# Fitting a minibinder to a YhbY family protein

The surface this binder covers has two parts: a helix rich in hydrophobic side chains and a neighbouring strand lined with charges. It belongs to a YhbY family RNA-binding protein from an Archaeoglobi archaeon.

Target: MLRLCNTMNAIHSKPHVQIGKAGLSEGVIEEIKRQLEDRKVIKIRFMKSIAKKREVVDDLVREIAIRTGCEVEDIRGRTAVIRKVKKEV

Starting binder: DSKELRFLIYFIFYQFIKRYRKSGSFKDAFNFALRLLDKAAKKTKSKKLRKQIRKTARELRKNRKKLEKFLKKPRNRKEFERHVRFKLRILASQ

Computed backbone of the complex, before any changes:
Amino acid sequence: MLRLCNTMNAIHSKPHVQIGKAGLSEGVIEEIKRQLEDRKVIKIRFMKSIAKKREVVDDLVREIAIRTGCEVEDIRGRTAVIRKVKKEV
Amino acid sequence: DSKELRFLIYFIFYQFIKRYRKSGSFKDAFNFALRLLDKAAKKTKSKKLRKQIRKTARELRKNRKKLEKFLKKPRNRKEFERHVRFKLRILASQ
């Protein structure tokens, strides 16, 4: 229940991370990980310069999910909402 | 936790919201979702998965009023269904 509310809020919020021409550098990935730790659910915006087509947005989000281990909650336009995954031991 | 549990939960939420849309009754749709969770718990051979399904059902009952209030707004119902369909699509592709 709380997850749905947090996801809906994030979808309509200002982006927490913006990704431009530098792409998915290690620095950007580490910032995403830090934001996920701090906020649990974050919104990412892809600048037009790096994501001209939806396929590119989809590919970027897939790479982020692989490199950060997050769950993808939403993709629309040039934005995505992602969530921290709770670890299982 | 598991991909199987997540898929089951979103599948049941999808059935819930479809039934809510068709019947117009939150009570009917909510009770339907609980019956599906109970059926799934009885069907699984995994004690761990059964326990997780039972826990999900308890949490769903605990949050009945909050869920009902949230879904009274048409915009929230629309976003709920969109999110559930999106998650099912993602989980099926993995």

Every structure, and every gain, loss or tie, is a computational estimate rather than a measurement. Each mutant is made from and compared with the working design, the best so far. Replacements are always in the binder.

## Mutant 1

Problem: With histidine in place of Asn63, phenylalanine in place of Lys66 and serine in place of Glu79, does the binder outperform the starting design?

Solution: Yes, it is predicted to, and all three replacements are kept. In helix 3, His63 extends its reach from target Met1 to Leu2 and Cys5, while Phe66 makes new contacts with target Cys5 and Asn9. In helix 4, Ser79 trades a salt bridge to target Arg76 for hydrogen bonds to His12 and Arg76. Broader packing plausibly helps, but no replacement is tested alone.

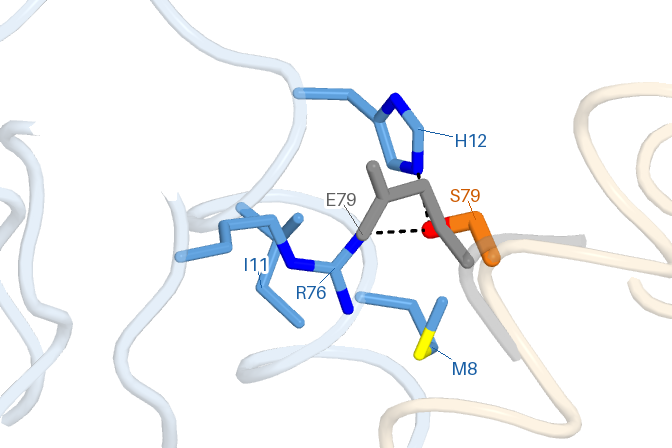
Serine in place of Glu79 near target His12 and Arg76, with the old binder overlaid on the new pose (old side chain gray, new orange, target blue). The close-ups each come from a single predicted structure, whose polar contacts are dashed; the description keeps to bonds found in a majority of the models.

## Mutant 2

Problem: What follows from glutamate in place of Phe13 and tyrosine in place of both His63 and His83?

Solution: A steep predicted decline, with no reliable complex. Glutamate puts charge where Phe13, in helix 1, meets target Leu4. Tyrosine may also be too large where His83 nestles against target Met8 and Ile11 and hydrogen-bonds to the Glu73 backbone.

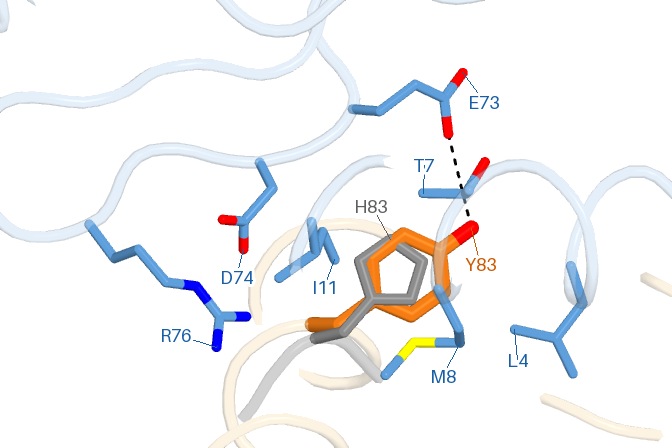
Tyrosine in place of His83 near target Met8, Ile11 and Glu73.

## Mutant 3

Problem: Suppose we put glutamate in place of Arg6 and lysine in place of Ile90. Is the binder poorer?

Solution: No, it is predicted to be better, and both replacements stay. Lys90, in helix 4, takes over the salt bridge to target Glu71 from the binder's Arg6 and Lys87. Position 6 no longer repels target Arg3, though it now lies near the like-charged Glu73. The rearranged charges may suit the strand better.

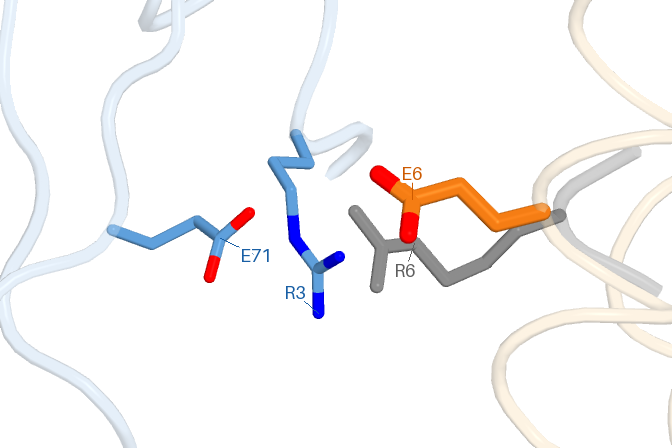
Glutamate in place of Arg6, with target Arg3 and Glu71.

## Mutant 4

Problem: Does a mutant with phenylalanine in place of Leu67, leucine in place of Phe70, lysine in place of Arg75 and arginine in place of Lys78 beat the working design?

Solution: Yes, by prediction, and all four carry forward. Leu67 had no steady contact, whereas Phe67 rests on target Met1, Leu4 and Cys5. Leu70 keeps target Met8 but gives up His12. Positions 75 and 78 stay clear of the target, so the new ring seems the likeliest contributor.

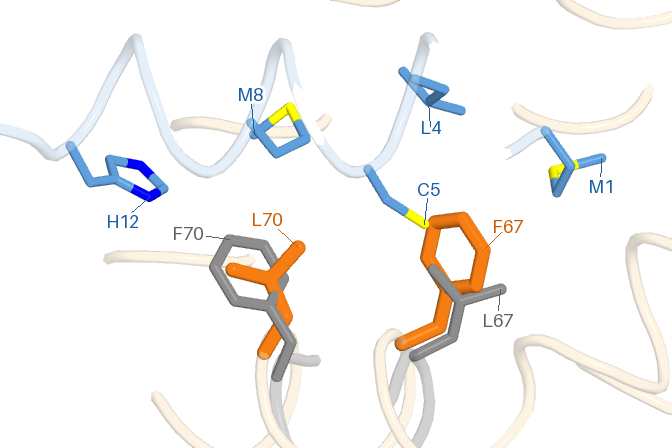
Phenylalanine in place of Leu67 and leucine in place of Phe70, near target Met1, Leu4, Cys5 and Met8.

## Mutant 5

Problem: What is the consequence of isoleucine in place of Thr56, arginine in place of Phe86 and isoleucine in place of Lys90?

Solution: A large predicted decline, leaving the binder's placement uncertain. Helix 4 loses the ring lying across target Glu73, Asp74 and Ile75, and the charge paired with Glu71. An acidic strand apparently needs more than a nearby arginine.

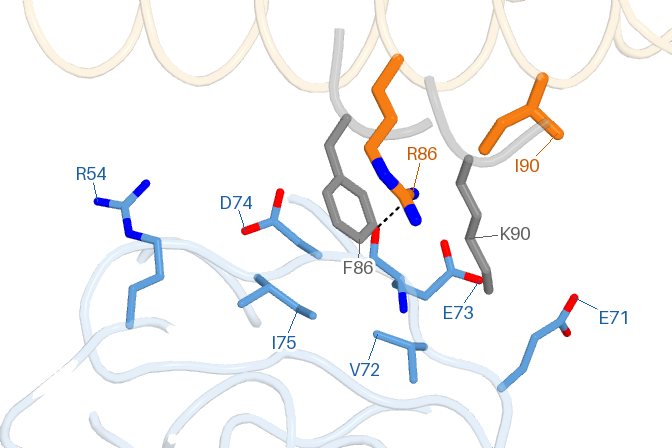
Arginine in place of Phe86 and isoleucine in place of Lys90, beside target Glu71 to Ile75.

## Mutant 6

Problem: Would valine in place of Phe80 and tyrosine in place of both Phe86 and Lys87 weaken binding?

Solution: Yes, greatly, in the prediction. Val80 keeps target Met8 but loses Leu4, and Tyr86 loses target Ile75. Tyr87 hydrogen-bonds to target Arg3 instead of forming a salt bridge with Glu73. One new polar contact probably cannot repay these losses.

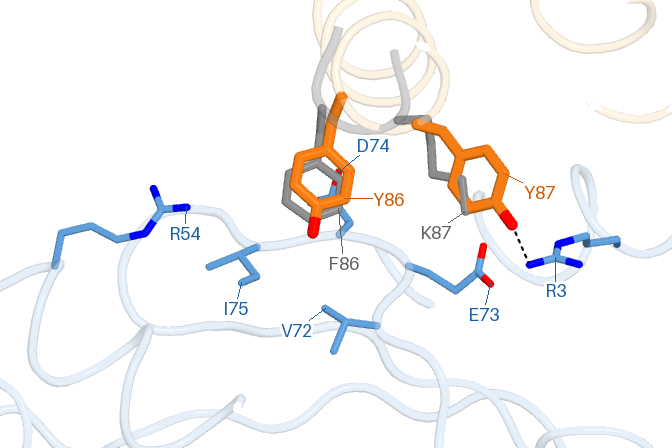
Tyrosine in place of Phe86 and Lys87, near target Arg3, Glu73 and Ile75.

## Mutant 7

Problem: Do lysine in place of Glu59, tyrosine in place of Phe67, leucine in place of Phe86 and tyrosine in place of Lys87 improve on the working design?

Solution: No, predicted binding falls sharply, and no dependable arrangement emerges. Two packing rings change, and the bridge to target Glu73 disappears. Glu59's contact with target Met1 is also at stake, so blame cannot be assigned.

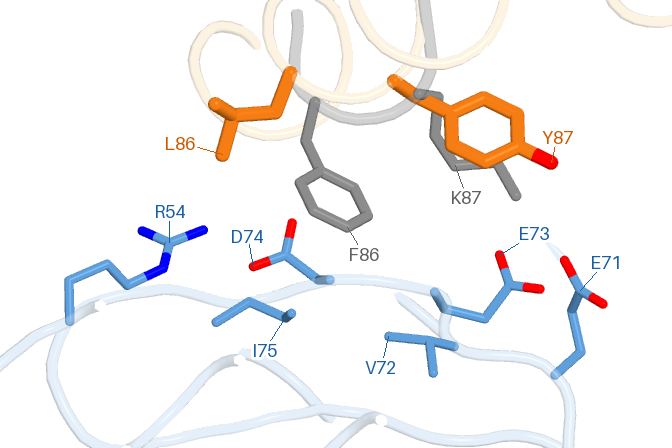
Leucine in place of Phe86 and tyrosine in place of Lys87, overlaid on the earlier pose beside target Glu73 to Ile75.

## Mutant 8

Problem: What effect do threonine in place of Ile9 and arginine in place of Lys51 have?

Solution: None, or nearly so, in the prediction. Neither position, in helices 1 and 3, steadily touches the target before or after. The working design stands.

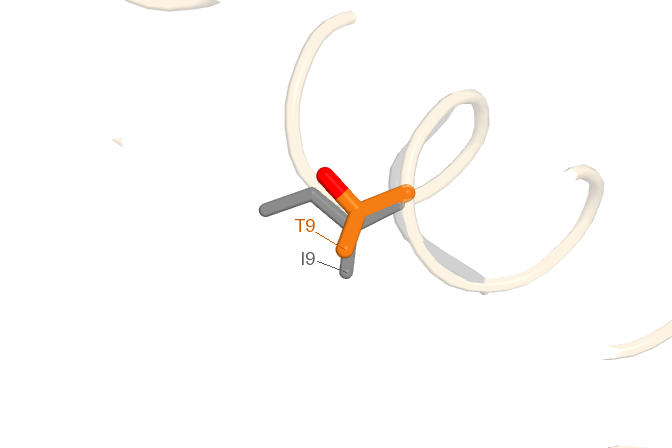
Threonine in place of Ile9, with no target residue close enough to draw.

## Mutant 9

Problem: Suppose we put leucine in place of Phe13 and glutamate in place of both Phe67 and Lys90. Does binding suffer?

Solution: Yes, severely, by prediction, and the complex becomes uncertain. Both rings covering target Met1 and Leu4 are gone. Glu67 would bring charge to that greasy patch, and Glu90 would likely repel target Glu71.

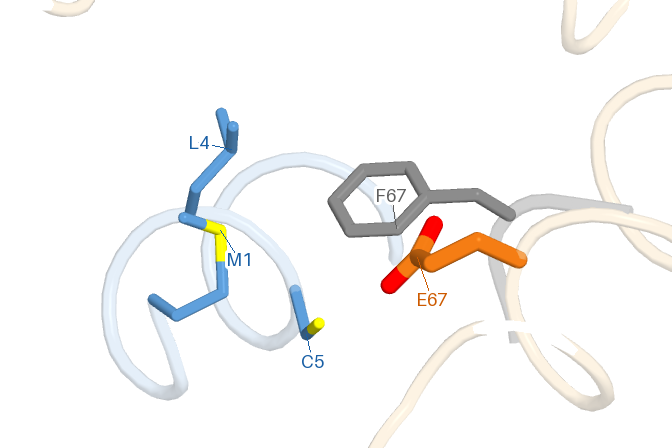
Glutamate in place of Phe67, overlaid on the earlier pose near target Met1, Leu4 and Cys5.

## Mutant 10

Problem: Is the binder better with serine in place of Asn76, tyrosine in place of Arg82 and valine in place of Lys87?

Solution: No, it is predicted to be far worse, without a trustworthy model. Removing Arg82 should ease repulsion from target Arg76, but valine cannot pair with target Glu73, which may matter more.

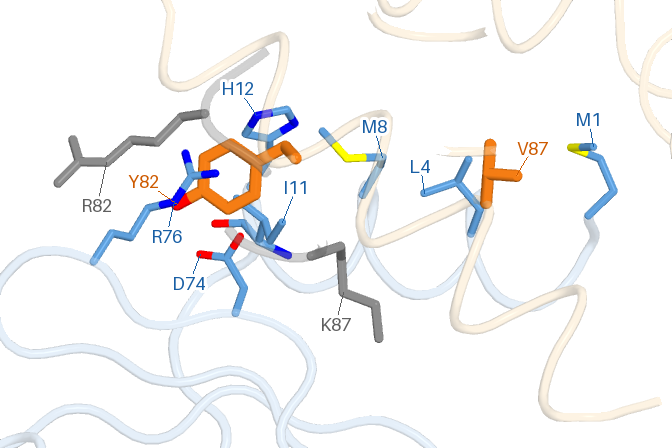
Tyrosine in place of Arg82 and valine in place of Lys87, overlaid on the earlier pose with target Leu4, Asp74 and Arg76.

## Mutant 11

Problem: What results from tyrosine in place of Glu6, asparagine in place of both Thr56 and His63, and leucine in place of Phe67?

Solution: A predicted decline. Positions 63 and 67 retain only target Cys5, and Asn56's new packing on target Met1 seemingly fails to compensate. Binder Tyr10 also loses target Leu4, and the Lys90 salt bridge breaks.

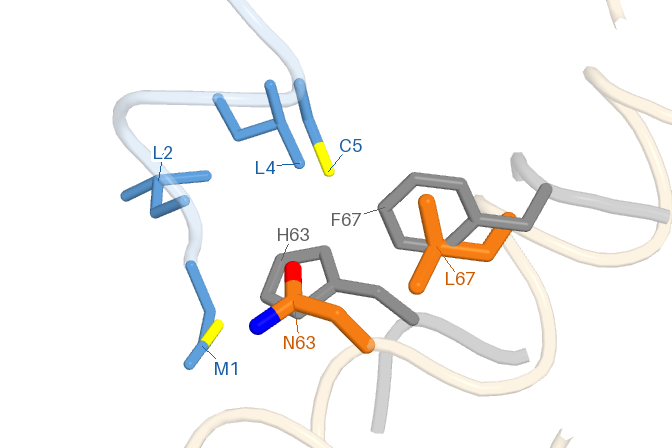
Asparagine in place of His63 and leucine in place of Phe67, near target Met1, Leu4 and Cys5.

## Mutant 12

Problem: Would threonine in place of Ser79 and phenylalanine in place of Arg82 make a poorer binder?

Solution: Yes, a much poorer one is predicted. Phe82 packs against target Arg76 without repulsion, but Thr79 loses serine's side-chain hydrogen bonds to target His12 and Arg76. Its extra methyl may fit badly, though binder Asn76 picks up a bond to His12, and the contacts hardly explain so large a drop.

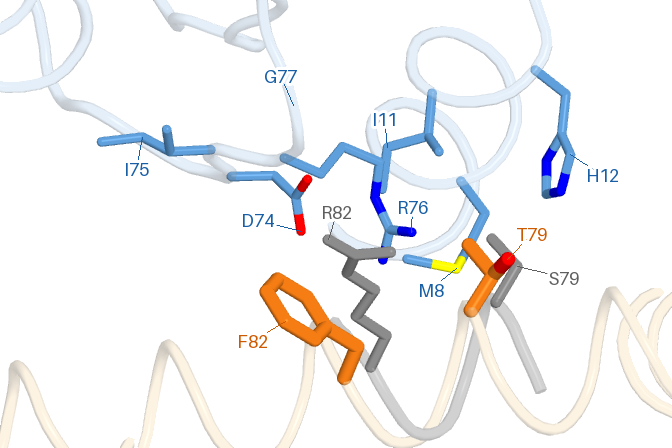
Threonine in place of Ser79 and phenylalanine in place of Arg82, near target His12 and Arg76.

## Mutant 13

Problem: Does the mutant with phenylalanine in place of Glu6 and methionine in place of Phe13 come out ahead?

Solution: No, it is predicted to underperform. Met13 still touches target Met1 and Leu4, and Phe6 gains target Arg3. Yet binder Tyr10 and Lys90 lose their partners, as in mutant 11, suggesting that a ring at position 6 unsettles the interface.

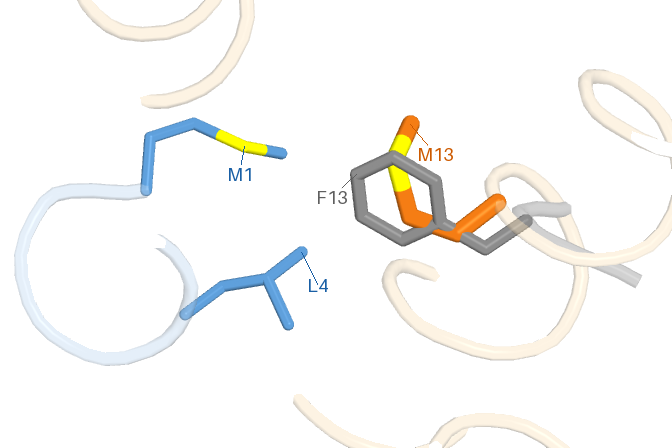
Methionine in place of Phe13 beside target Met1 and Leu4.

## Mutant 14

Problem: How does binding respond to leucine in place of both Glu6 and Phe66, lysine in place of Phe67 and proline in place of His83?

Solution: With a steep predicted decline and no credible complex. Two rings on target Cys5 vanish. Proline may distort helix 4, and it cannot supply histidine's hydrogen bonds to target Glu73 and Asp74.

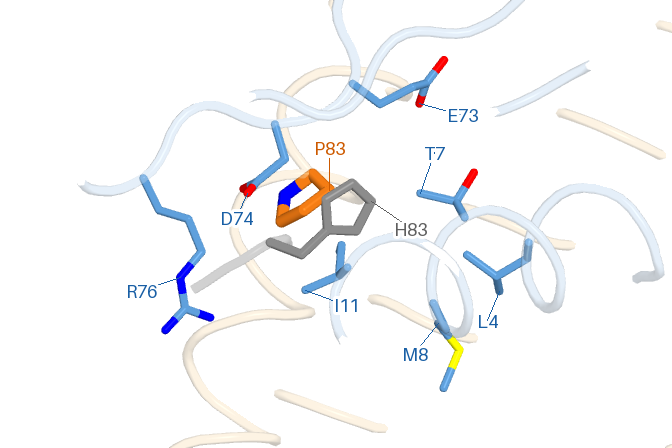
Proline in place of His83 near target Met8, Ile11, Glu73 and Asp74.

## Mutant 15

Problem: Suppose we put isoleucine in place of Phe67, methionine in place of Arg82, leucine in place of Lys87 and phenylalanine in place of Lys90. Is the binder poorer?

Solution: Yes, far poorer by prediction, with its position unresolved. Hydrophobic side chains cannot form the salt bridges to target Glu71 and Glu73, and isoleucine probably covers less of the target helix than phenylalanine.

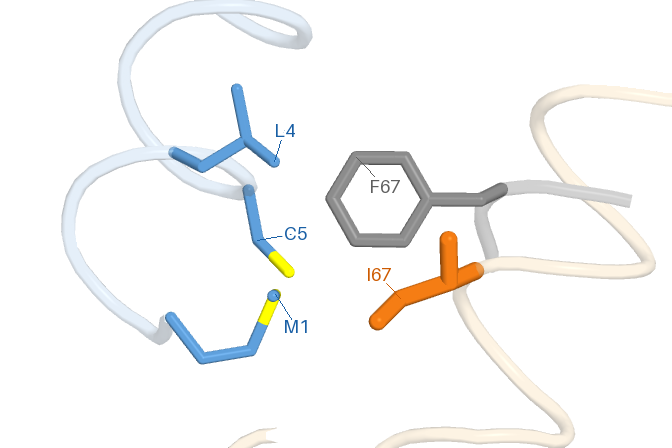
Isoleucine in place of Phe67 near target Met1, Leu4 and Cys5.

## Mutant 16

Problem: Do phenylalanine in place of Tyr10, aspartate in place of Leu60, asparagine in place of Ser79 and alanine in place of Lys87 outperform the working design?

Solution: No, they are predicted to fall far short, and the fit is uncertain. Asp60 would press a charge against target Met1, Asn79 may crowd target His12, and alanine forfeits the bridge to Glu73.

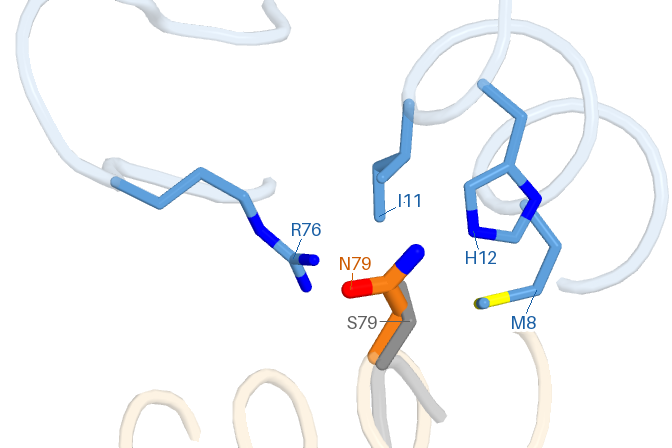
Asparagine in place of Ser79, overlaid on the earlier pose near target His12 and Arg76.

## Mutant 17

Problem: What comes of lysine in place of both Phe66 and Arg78, and glutamate in place of Ser79?

Solution: A large predicted decline, without a reliable complex. All three restore starting residues, removing the ring on target Cys5 and Asn9 and the serine bonded to His12. This supports the joint value of Phe66 and Ser79, since position 78 makes no steady contact.

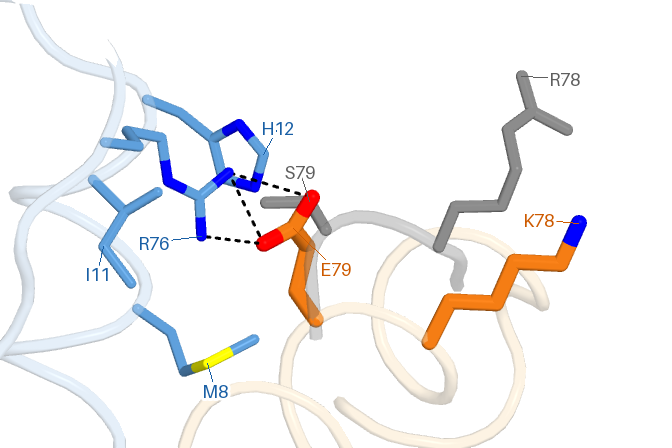
Glutamate in place of Ser79 and lysine in place of Arg78, near target His12 and Arg76.

## What the target wants

The best design is mutant 4, which also carries the replacements of mutants 1 and 3. It is predicted to bind far better than the starting binder, with a confidently modelled interface.

Final binder: DSKELEFLIYFIFYQFIKRYRKSGSFKDAFNFALRLLDKAAKKTKSKKLRKQIRKTARELRKHRKFFEKLLKKPKNRRSFERHVRFKLRKLASQ

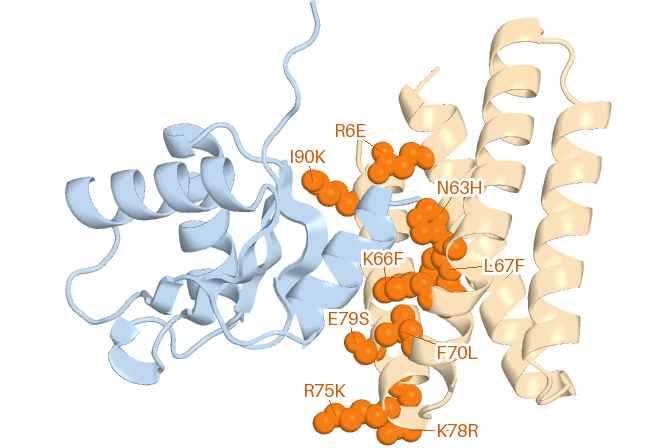
The final complex, with the target pale blue, the binder pale orange and side chains that differ from the start as orange spheres.

On the target helix, the predictions favor broad, largely aromatic cover. Binder Tyr10, Phe13, Leu60, His63, Phe66, Phe67, Leu70 and Phe80 together pack around target Met1, Leu4, Cys5 and Met8.

Along the strand, they favor a small hydrogen-bonding serine at 79, histidine at 83, phenylalanine at 86, and lysines at 87 and 90 to meet target Glu73 and Glu71.

They disfavor charge on the hydrophobic patch, smaller side chains at its rings, larger ones at 79, aromatics at 6 and loss of either lysine. Because every mutant combines replacements, each of these preferences remains an inference.